The target is cytidine deaminase.

Target sequence: MEDTRNQNMQPGLEDRVVKALIQRSQKAKDFAYCPYSKFRVGAAVLTVDGSFFTGCNVENAASNLGICAERVALSKAVSEGHQRFKAIAIASDLKDDFISPCGGCRQFLIEFGSQWNVYLTKPDGSHRCMAVEALLPAAFTPEDIQKEKKEEEKAQSVEHNS

Starting binder sequence: SSYMKEFEEKLKGILKDIMKAKSVELEFDKEDNEYEIEFSFKNGSFWIAFISKEKAEELVKVYEKEGLEAAKEFFIKNAMAAGISVEERIKRNQ

Modelled complex:
Amino acid sequence: MEDTRNQNMQPGLEDRVVKALIQRSQKAKDFAYCPYSKFRVGAAVLTVDGSFFTGCNVENAASNLGICAERVALSKAVSEGHQRFKAIAIASDLKDDFISPCGGCRQFLIEFGSQWNVYLTKPDGSHRCMAVEALLPAAFTPEDIQKEKKEEEKAQSVEHNS
Amino acid sequence: SSYMKEFEEKLKGILKDIMKAKSVELEFDKEDNEYEIEFSFKNGSFWIAFISKEKAEELVKVYEKEGLEAAKEFFIKNAMAAGISVEERIKRNQ
Repeated sequence: MEDTRNQNMQPGLEDRVVKALIQRSQKAKDFAYCPYSKFRVGAAVLTVDGSFFTGCNVENAASNLGICAERVALSKAVSEGHQRFKAIAIASDLKDDFISPCGGCRQFLIEFGSQWNVYLTKPDGSHRCMAVEALLPAAFTPEDIQKEKKEEEKAQSVEHNS
Repeated sequence: SSYMKEFEEKLKGILKDIMKAKSVELEFDKEDNEYEIEFSFKNGSFWIAFISKEKAEELVKVYEKEGLEAAKEFFIKNAMAAGISVEERIKRNQ
């Protein structure tokens, strides 16, 4: 019995990789543009092919135009042709609570798969790891779209092999 | 010390050439006696590998005695990386 657990999660990264990912999210946080909230957030994402990208939140006076750290990191990765991810770490200045993405950012994360890992962190390096789907249970996903298309094709394609 | 600085600058140069990186940064983890290596690339991405102090010292000696291709093979065999193998990453950087 090699690996029998984690029905809702990919296996975690090695500790040294997690430490490196968290450290990069913390460094990215230092560049946050947040004059309105003064709440710094950084993110670091690891692609399946081993590339790292970072981002920080960028606020706007029109608050709905702000961009969270997670979306900056992911958008940079996507802009370089990466659409599959192993993990993301999210850092903030919250000392007593693990940072948690907002609902819009959770939906943005699940667009790229439900089974990859999110590391919610504190400044001291402590963290909580969970699968993306745990952040947004029962989310509408690209897989839900594909299931609907397959059911439509199945209903339309009735073949009688003789 | 100037010896440590000189060694690390030589190591960075060799690693930069092995991976064809824009720049290389090193961080030494004293508890695990290993280097964390950050390779930065022109497209704004970076890649991270790890090598023990012992193997980093051997890598430099391999380079000095046998040149870049031998050092590349040594790095492939003795470094650990996140995501994909060192060898696969080198192929992608061609």

All structures and binding effects described here were predicted by computation, and none was measured.

The first mutant, I48T with I84P, was predicted to bind much more weakly than the starting design. In the binder's third strand, I48 had rested against target A20, R24 and F52. Threonine kept F52 and made a backbone hydrogen bond to target G50, while the loop proline still touched target D49. The pose shifted, forming contacts elsewhere but pulling binder N43 and S45 off the target. The smaller, more polar threonine may have anchored the strand poorly, although proline could also have distorted its loop.

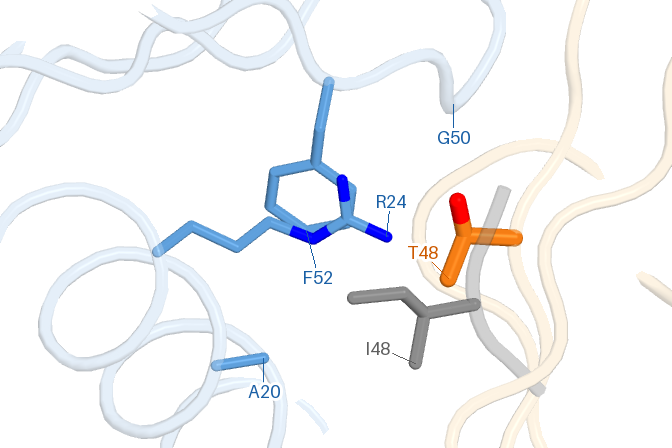
I48T beside target A20, R24, G50 and F52, with the old side chain gray, the new one orange and target residues blue. Throughout, dashed lines are the polar contacts of just the one model drawn; a bond that most other predictions lack is treated as absent in the text.

K20G with I84V left predicted binding essentially unchanged, and the starting design remained the parent. Binder loop position 20 had no lasting target contact with either residue. Valine at 84 met target D49 as isoleucine had, so the extra methyl group seemed dispensable.

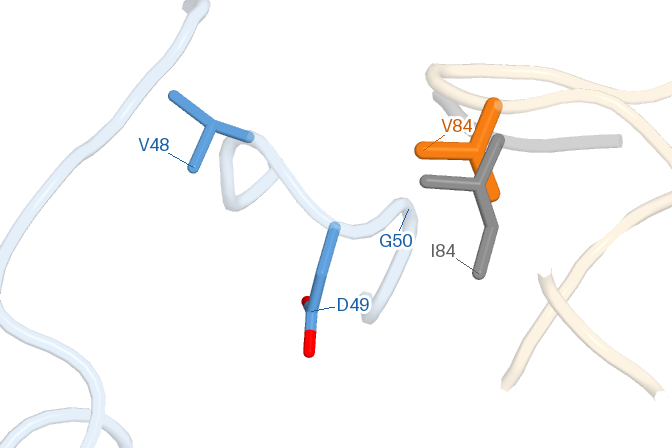
I84V with target V48, D49 and G50.

The combination N33D, F46I and R89M was computed to be favorable and became the parent. In the third strand, isoleucine gave up phenylalanine's contacts with target R24 and T54 but still lay against target F52 and kept the backbone hydrogen bond to it. Binder E38 now leaned on target R24 and gained a salt bridge to target K27, perhaps because removing the ring made room. Helical R89 lost its hydrogen bond to target S51, and position 33 stayed off the interface. No one replacement could be credited.

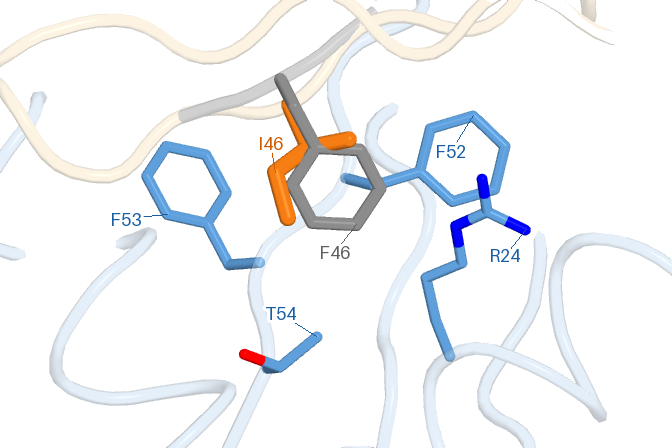
F46I with target R24, F52, F53 and T54.

With E34D and N43T, the binder was predicted to bind more weakly than its new parent. The shorter acid at strand position 34 preserved the salt bridge to target R16, but threonine in the loop lost asparagine's hydrogen bond and contact with target E80. Binder E38 also let go of target K27, and new salt bridges elsewhere did not compensate. Threonine may have been too short to reach E80.

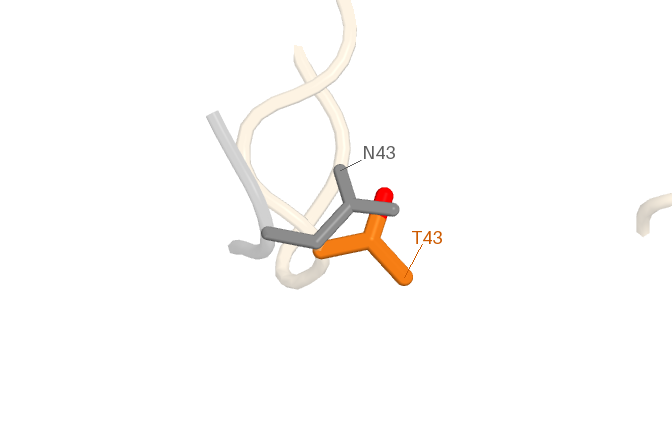
N43T, with the old binder overlaid on the new pose and no target residue near enough to draw.

E27W, E38L and I46Y together were computed to be strongly unfavorable. The mutant could not be placed reliably on the target, so its contacts were unknown. In the parent, binder E27 had only grazed target Q23, E38 had paired with target R24 and K27, and I46 had sat against target F52. Removing the acid from that basic patch was a plausible cause, though the added aromatic rings might also have fitted badly.

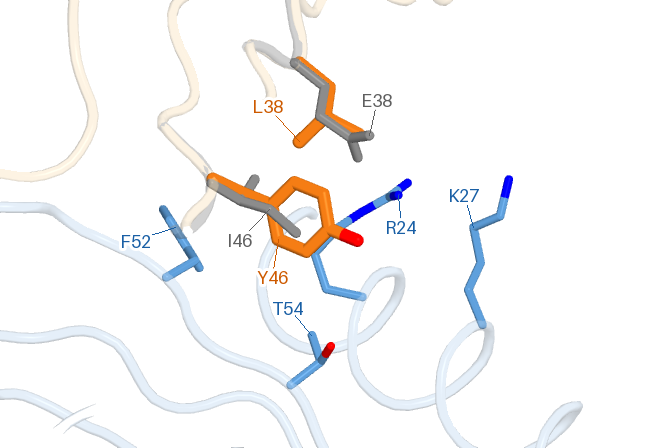
I46Y and E38L with target R24, K27, F52 and T54.

The mutant carrying E36R and I84R was predicted to bind far more weakly. In the second strand, arginine traded the salt bridge to target R24 for contact with target A20 and a hydrogen bond to target Q23. R84 gained a salt bridge to target D49, but binder W47 lost its contacts with target D49 and S51. Reversing a charge beside a basic helix probably cost more than the new pair supplied.

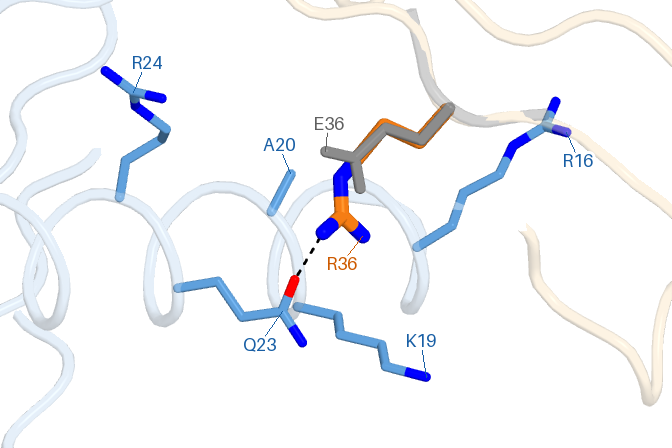
E36R with target R16, K19, A20, Q23 and R24.

L26V with R92L was predicted to bind more tightly, and both replacements were carried forward. Strand position 26 made no persistent target contact before or after. In the binder's last helix, R92 had formed a salt bridge with target D49, which leucine only brushed. The contacts did not explain the gain, but they suggested that this salt bridge was expendable.

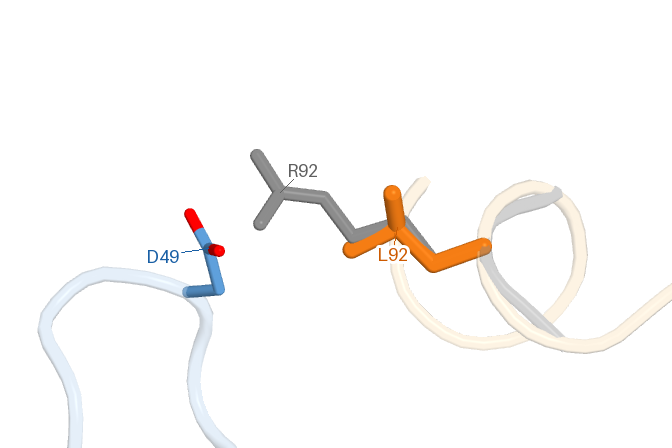
R92L with target D49.

M80D and I84V were computed to be favorable together, and this mutant became the parent. Binder loop residue M80 had simply lain against target R16, whereas aspartate kept that contact and added a salt bridge. V84 touched target G50 as well as D49, and binder I48 regained an earlier contact with target A20. Since I84V had appeared in a neutral mutant, the new charge pair was the likelier source of the gain, though it was never tested alone.

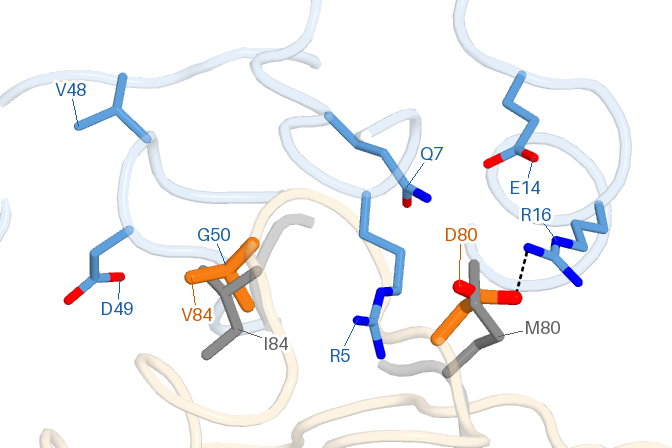
I84V and M80D with target residues including R16, V48, D49 and G50.

Combining E34M, E38Q and D80E gave a mutant predicted to bind more weakly. Methionine touched target R16 without pairing with its charge, and glutamine offered a hydrogen bond to target R24 in place of the salt bridges to R24 and K27. The longer glutamate at binder position 80 left R16 for target L13. Each replacement broke a charge pair, and the last suggested that an acid's length mattered too.

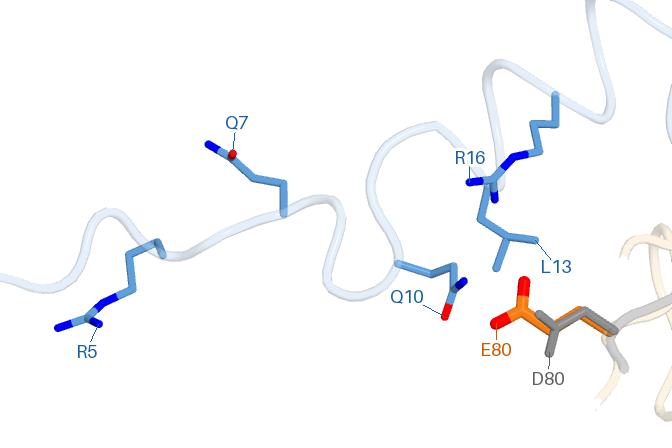
D80E with target residues including L13 and R16.

I46S with G83E was computed to be unfavorable. Serine maintained the backbone hydrogen bond to target F52 but lost the side-chain contact. In the binder loop, glutamate exchanged glycine's backbone hydrogen bond to target K86 for a salt bridge, and also touched target L46 and G50. Lost hydrophobic contact at binder position 46, or strain in a loop suited to glycine, could have outweighed these additions.

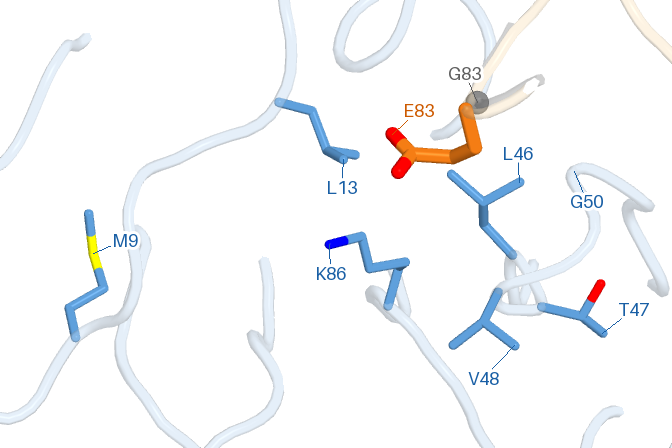
G83E with target residues including L46, G50 and K86.

The E38D, N43D and A79V mutant was predicted to bind more weakly than the parent. D38 still paired with target R24 but no longer reached target K27. D43 put a negative charge next to target E80, where asparagine's amide had supplied a hydrogen bond, and binder loop position 79 remained out of steady contact. Shorter reach and charge repulsion were both reasonable explanations.

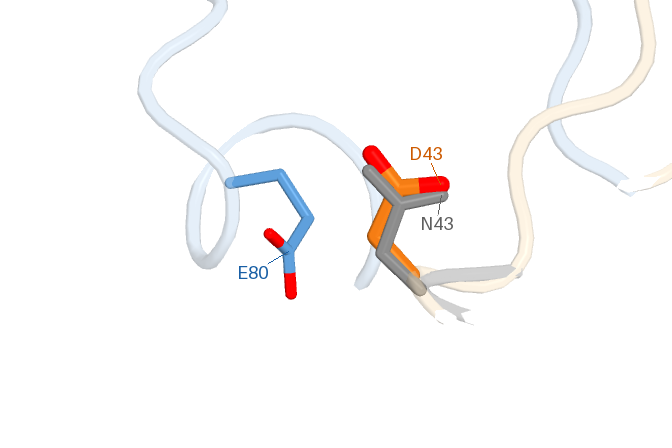
N43D with target E80.

Together, I46R and D80L were computed to be highly unfavorable. Arginine retained the contacts with target F52 and hydrogen-bonded to target T54, but brought its positive charge near target K76. Binder E38 lost its salt bridge to target K27, and binder N43 its hydrogen bond to target E80. Leucine touched target E14 and R16 but could form no salt bridge. Both replacements appeared to worsen the match of charges.

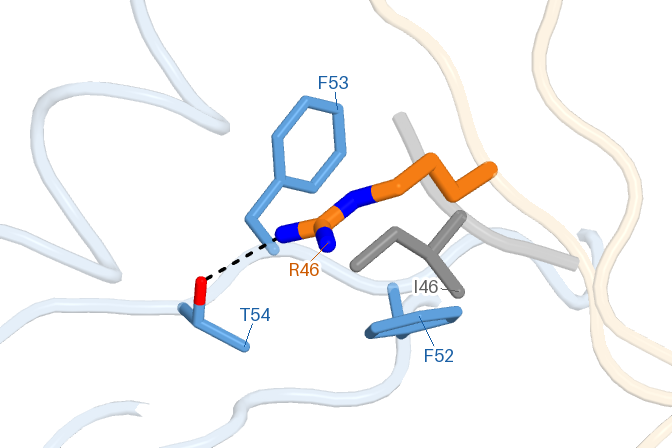
I46R with target F52, F53 and T54.

E36F with N43Y was also predicted to bind much more weakly. Phenylalanine lay along target K19, A20 and Q23, abandoning the salt bridge to target R24. Tyrosine still touched target E80, but without asparagine's hydrogen bond. Aromatic surface seemed a poor substitute for these specific polar interactions.

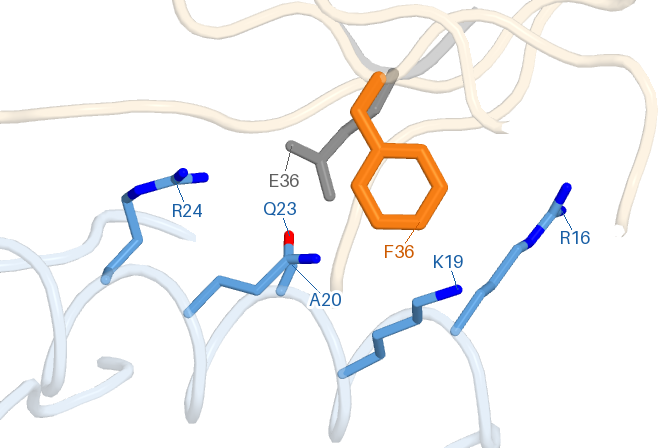
E36F with target R16, K19, A20, Q23 and R24.

The pair E38K and W47F was computed to be very unfavorable. Lysine placed a positive charge beside target R24, and neighboring binder E36 lost its own salt bridge to that arginine. In the third strand, phenylalanine still covered target G50 and S51 but lacked tryptophan's contact with D49. Repulsion at R24 was the more obvious suspect, although the smaller ring may have contributed.

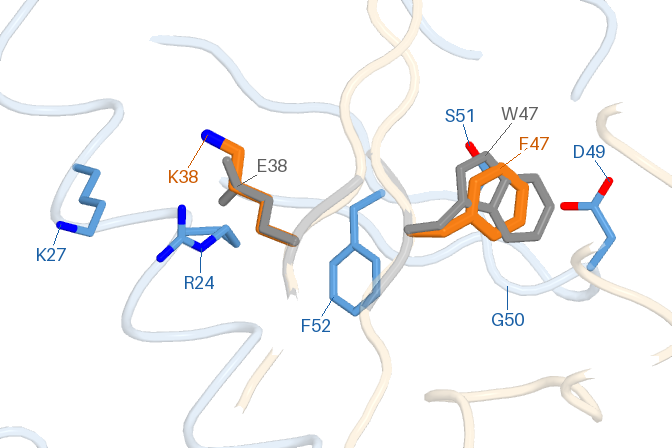
W47F and E38K with target R24, K27, D49, G50, S51 and F52.

A mutant with E36D and W47T was predicted to bind more weakly. Aspartate kept the salt bridge to target R24, whereas threonine only skimmed target G50, S51 and F52. Tryptophan had spread across target D49, G50 and S51, so the loss of its broad ring probably mattered more.

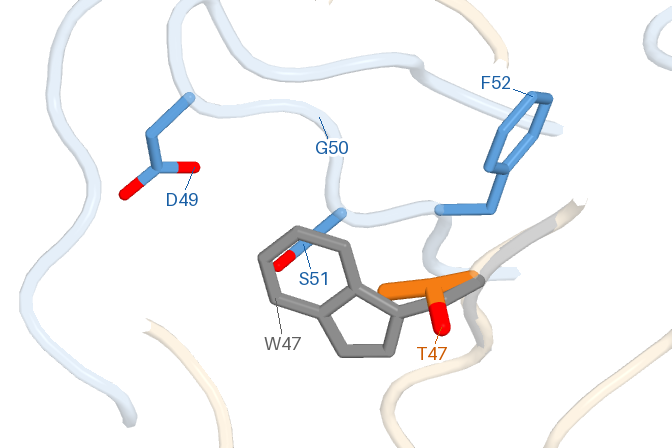
W47T with target D49, G50, S51 and F52.

F50N with A82V was computed to be unfavorable. In the third strand, asparagine stayed against target R16 but lost phenylalanine's contact with target V17. Valine in the loop kept alanine's contacts with target V17 and F52 and added R16, while binder D80 lay less closely against R16 and binder N43 lost its hydrogen bond. A polar residue may have suited the surface around V17 poorly, or valine may have crowded the loop.

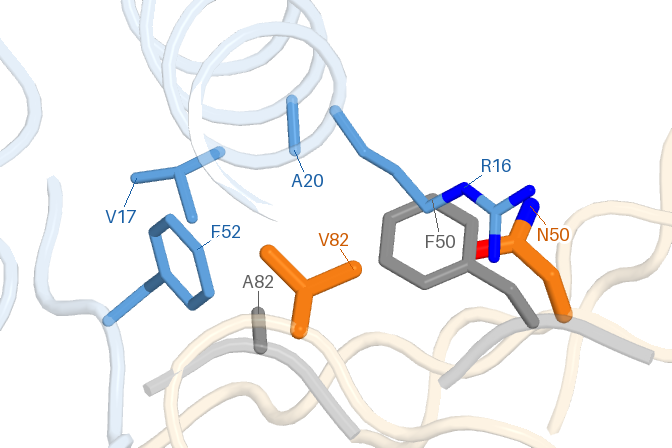
A82V and F50N with target R16, V17, A20 and F52.

The best design was therefore the parent established by M80D and I84V, which also carried L26V, N33D, F46I, R89M and R92L. It was predicted to bind much more tightly than the starting design, with a confidently modelled interface.

Final binder sequence: SSYMKEFEEKLKGILKDIMKAKSVEVEFDKEDDEYEIEFSFKNGSIWIAFISKEKAEELVKVYEKEGLEAAKEFFIKNADAAGVSVEEMIKLNQ

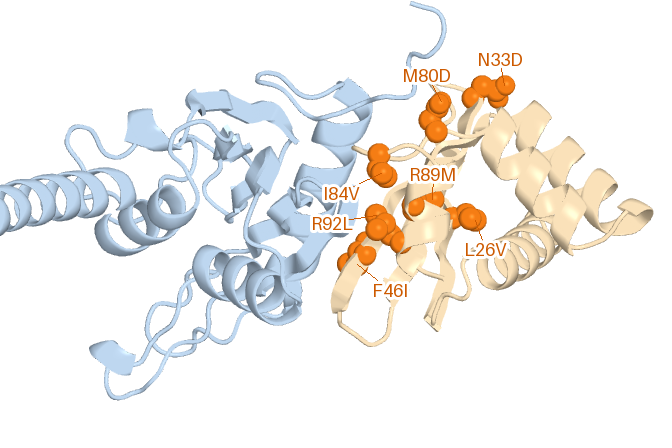
The final complex, with the target pale blue, the binder pale orange and side chains differing from the start shown as orange spheres.

Because replacements always came in groups, the preferences at individual positions remained inferences. The predictions favored a binder strand hydrogen-bonded through its backbone to target F52, with I46 and I48 against that ring, W47 across target D49 to S51, and F50 against target R16 and V17. Around this center they favored acids facing the target's basic helix: binder D29 at K19, E34 and D80 at R16, E36 at R24, and E38 long enough to reach R24 and K27. At the edges they favored the neutral amide of binder N43 beside target E80, and small residues in the binder's A82, G83 and V84 loop. They disfavored positive or uncharged substitutes for the acids at 34, 36, 38 and 80, an acid facing target E80, and small polar residues in place of the strand's hydrophobic ones.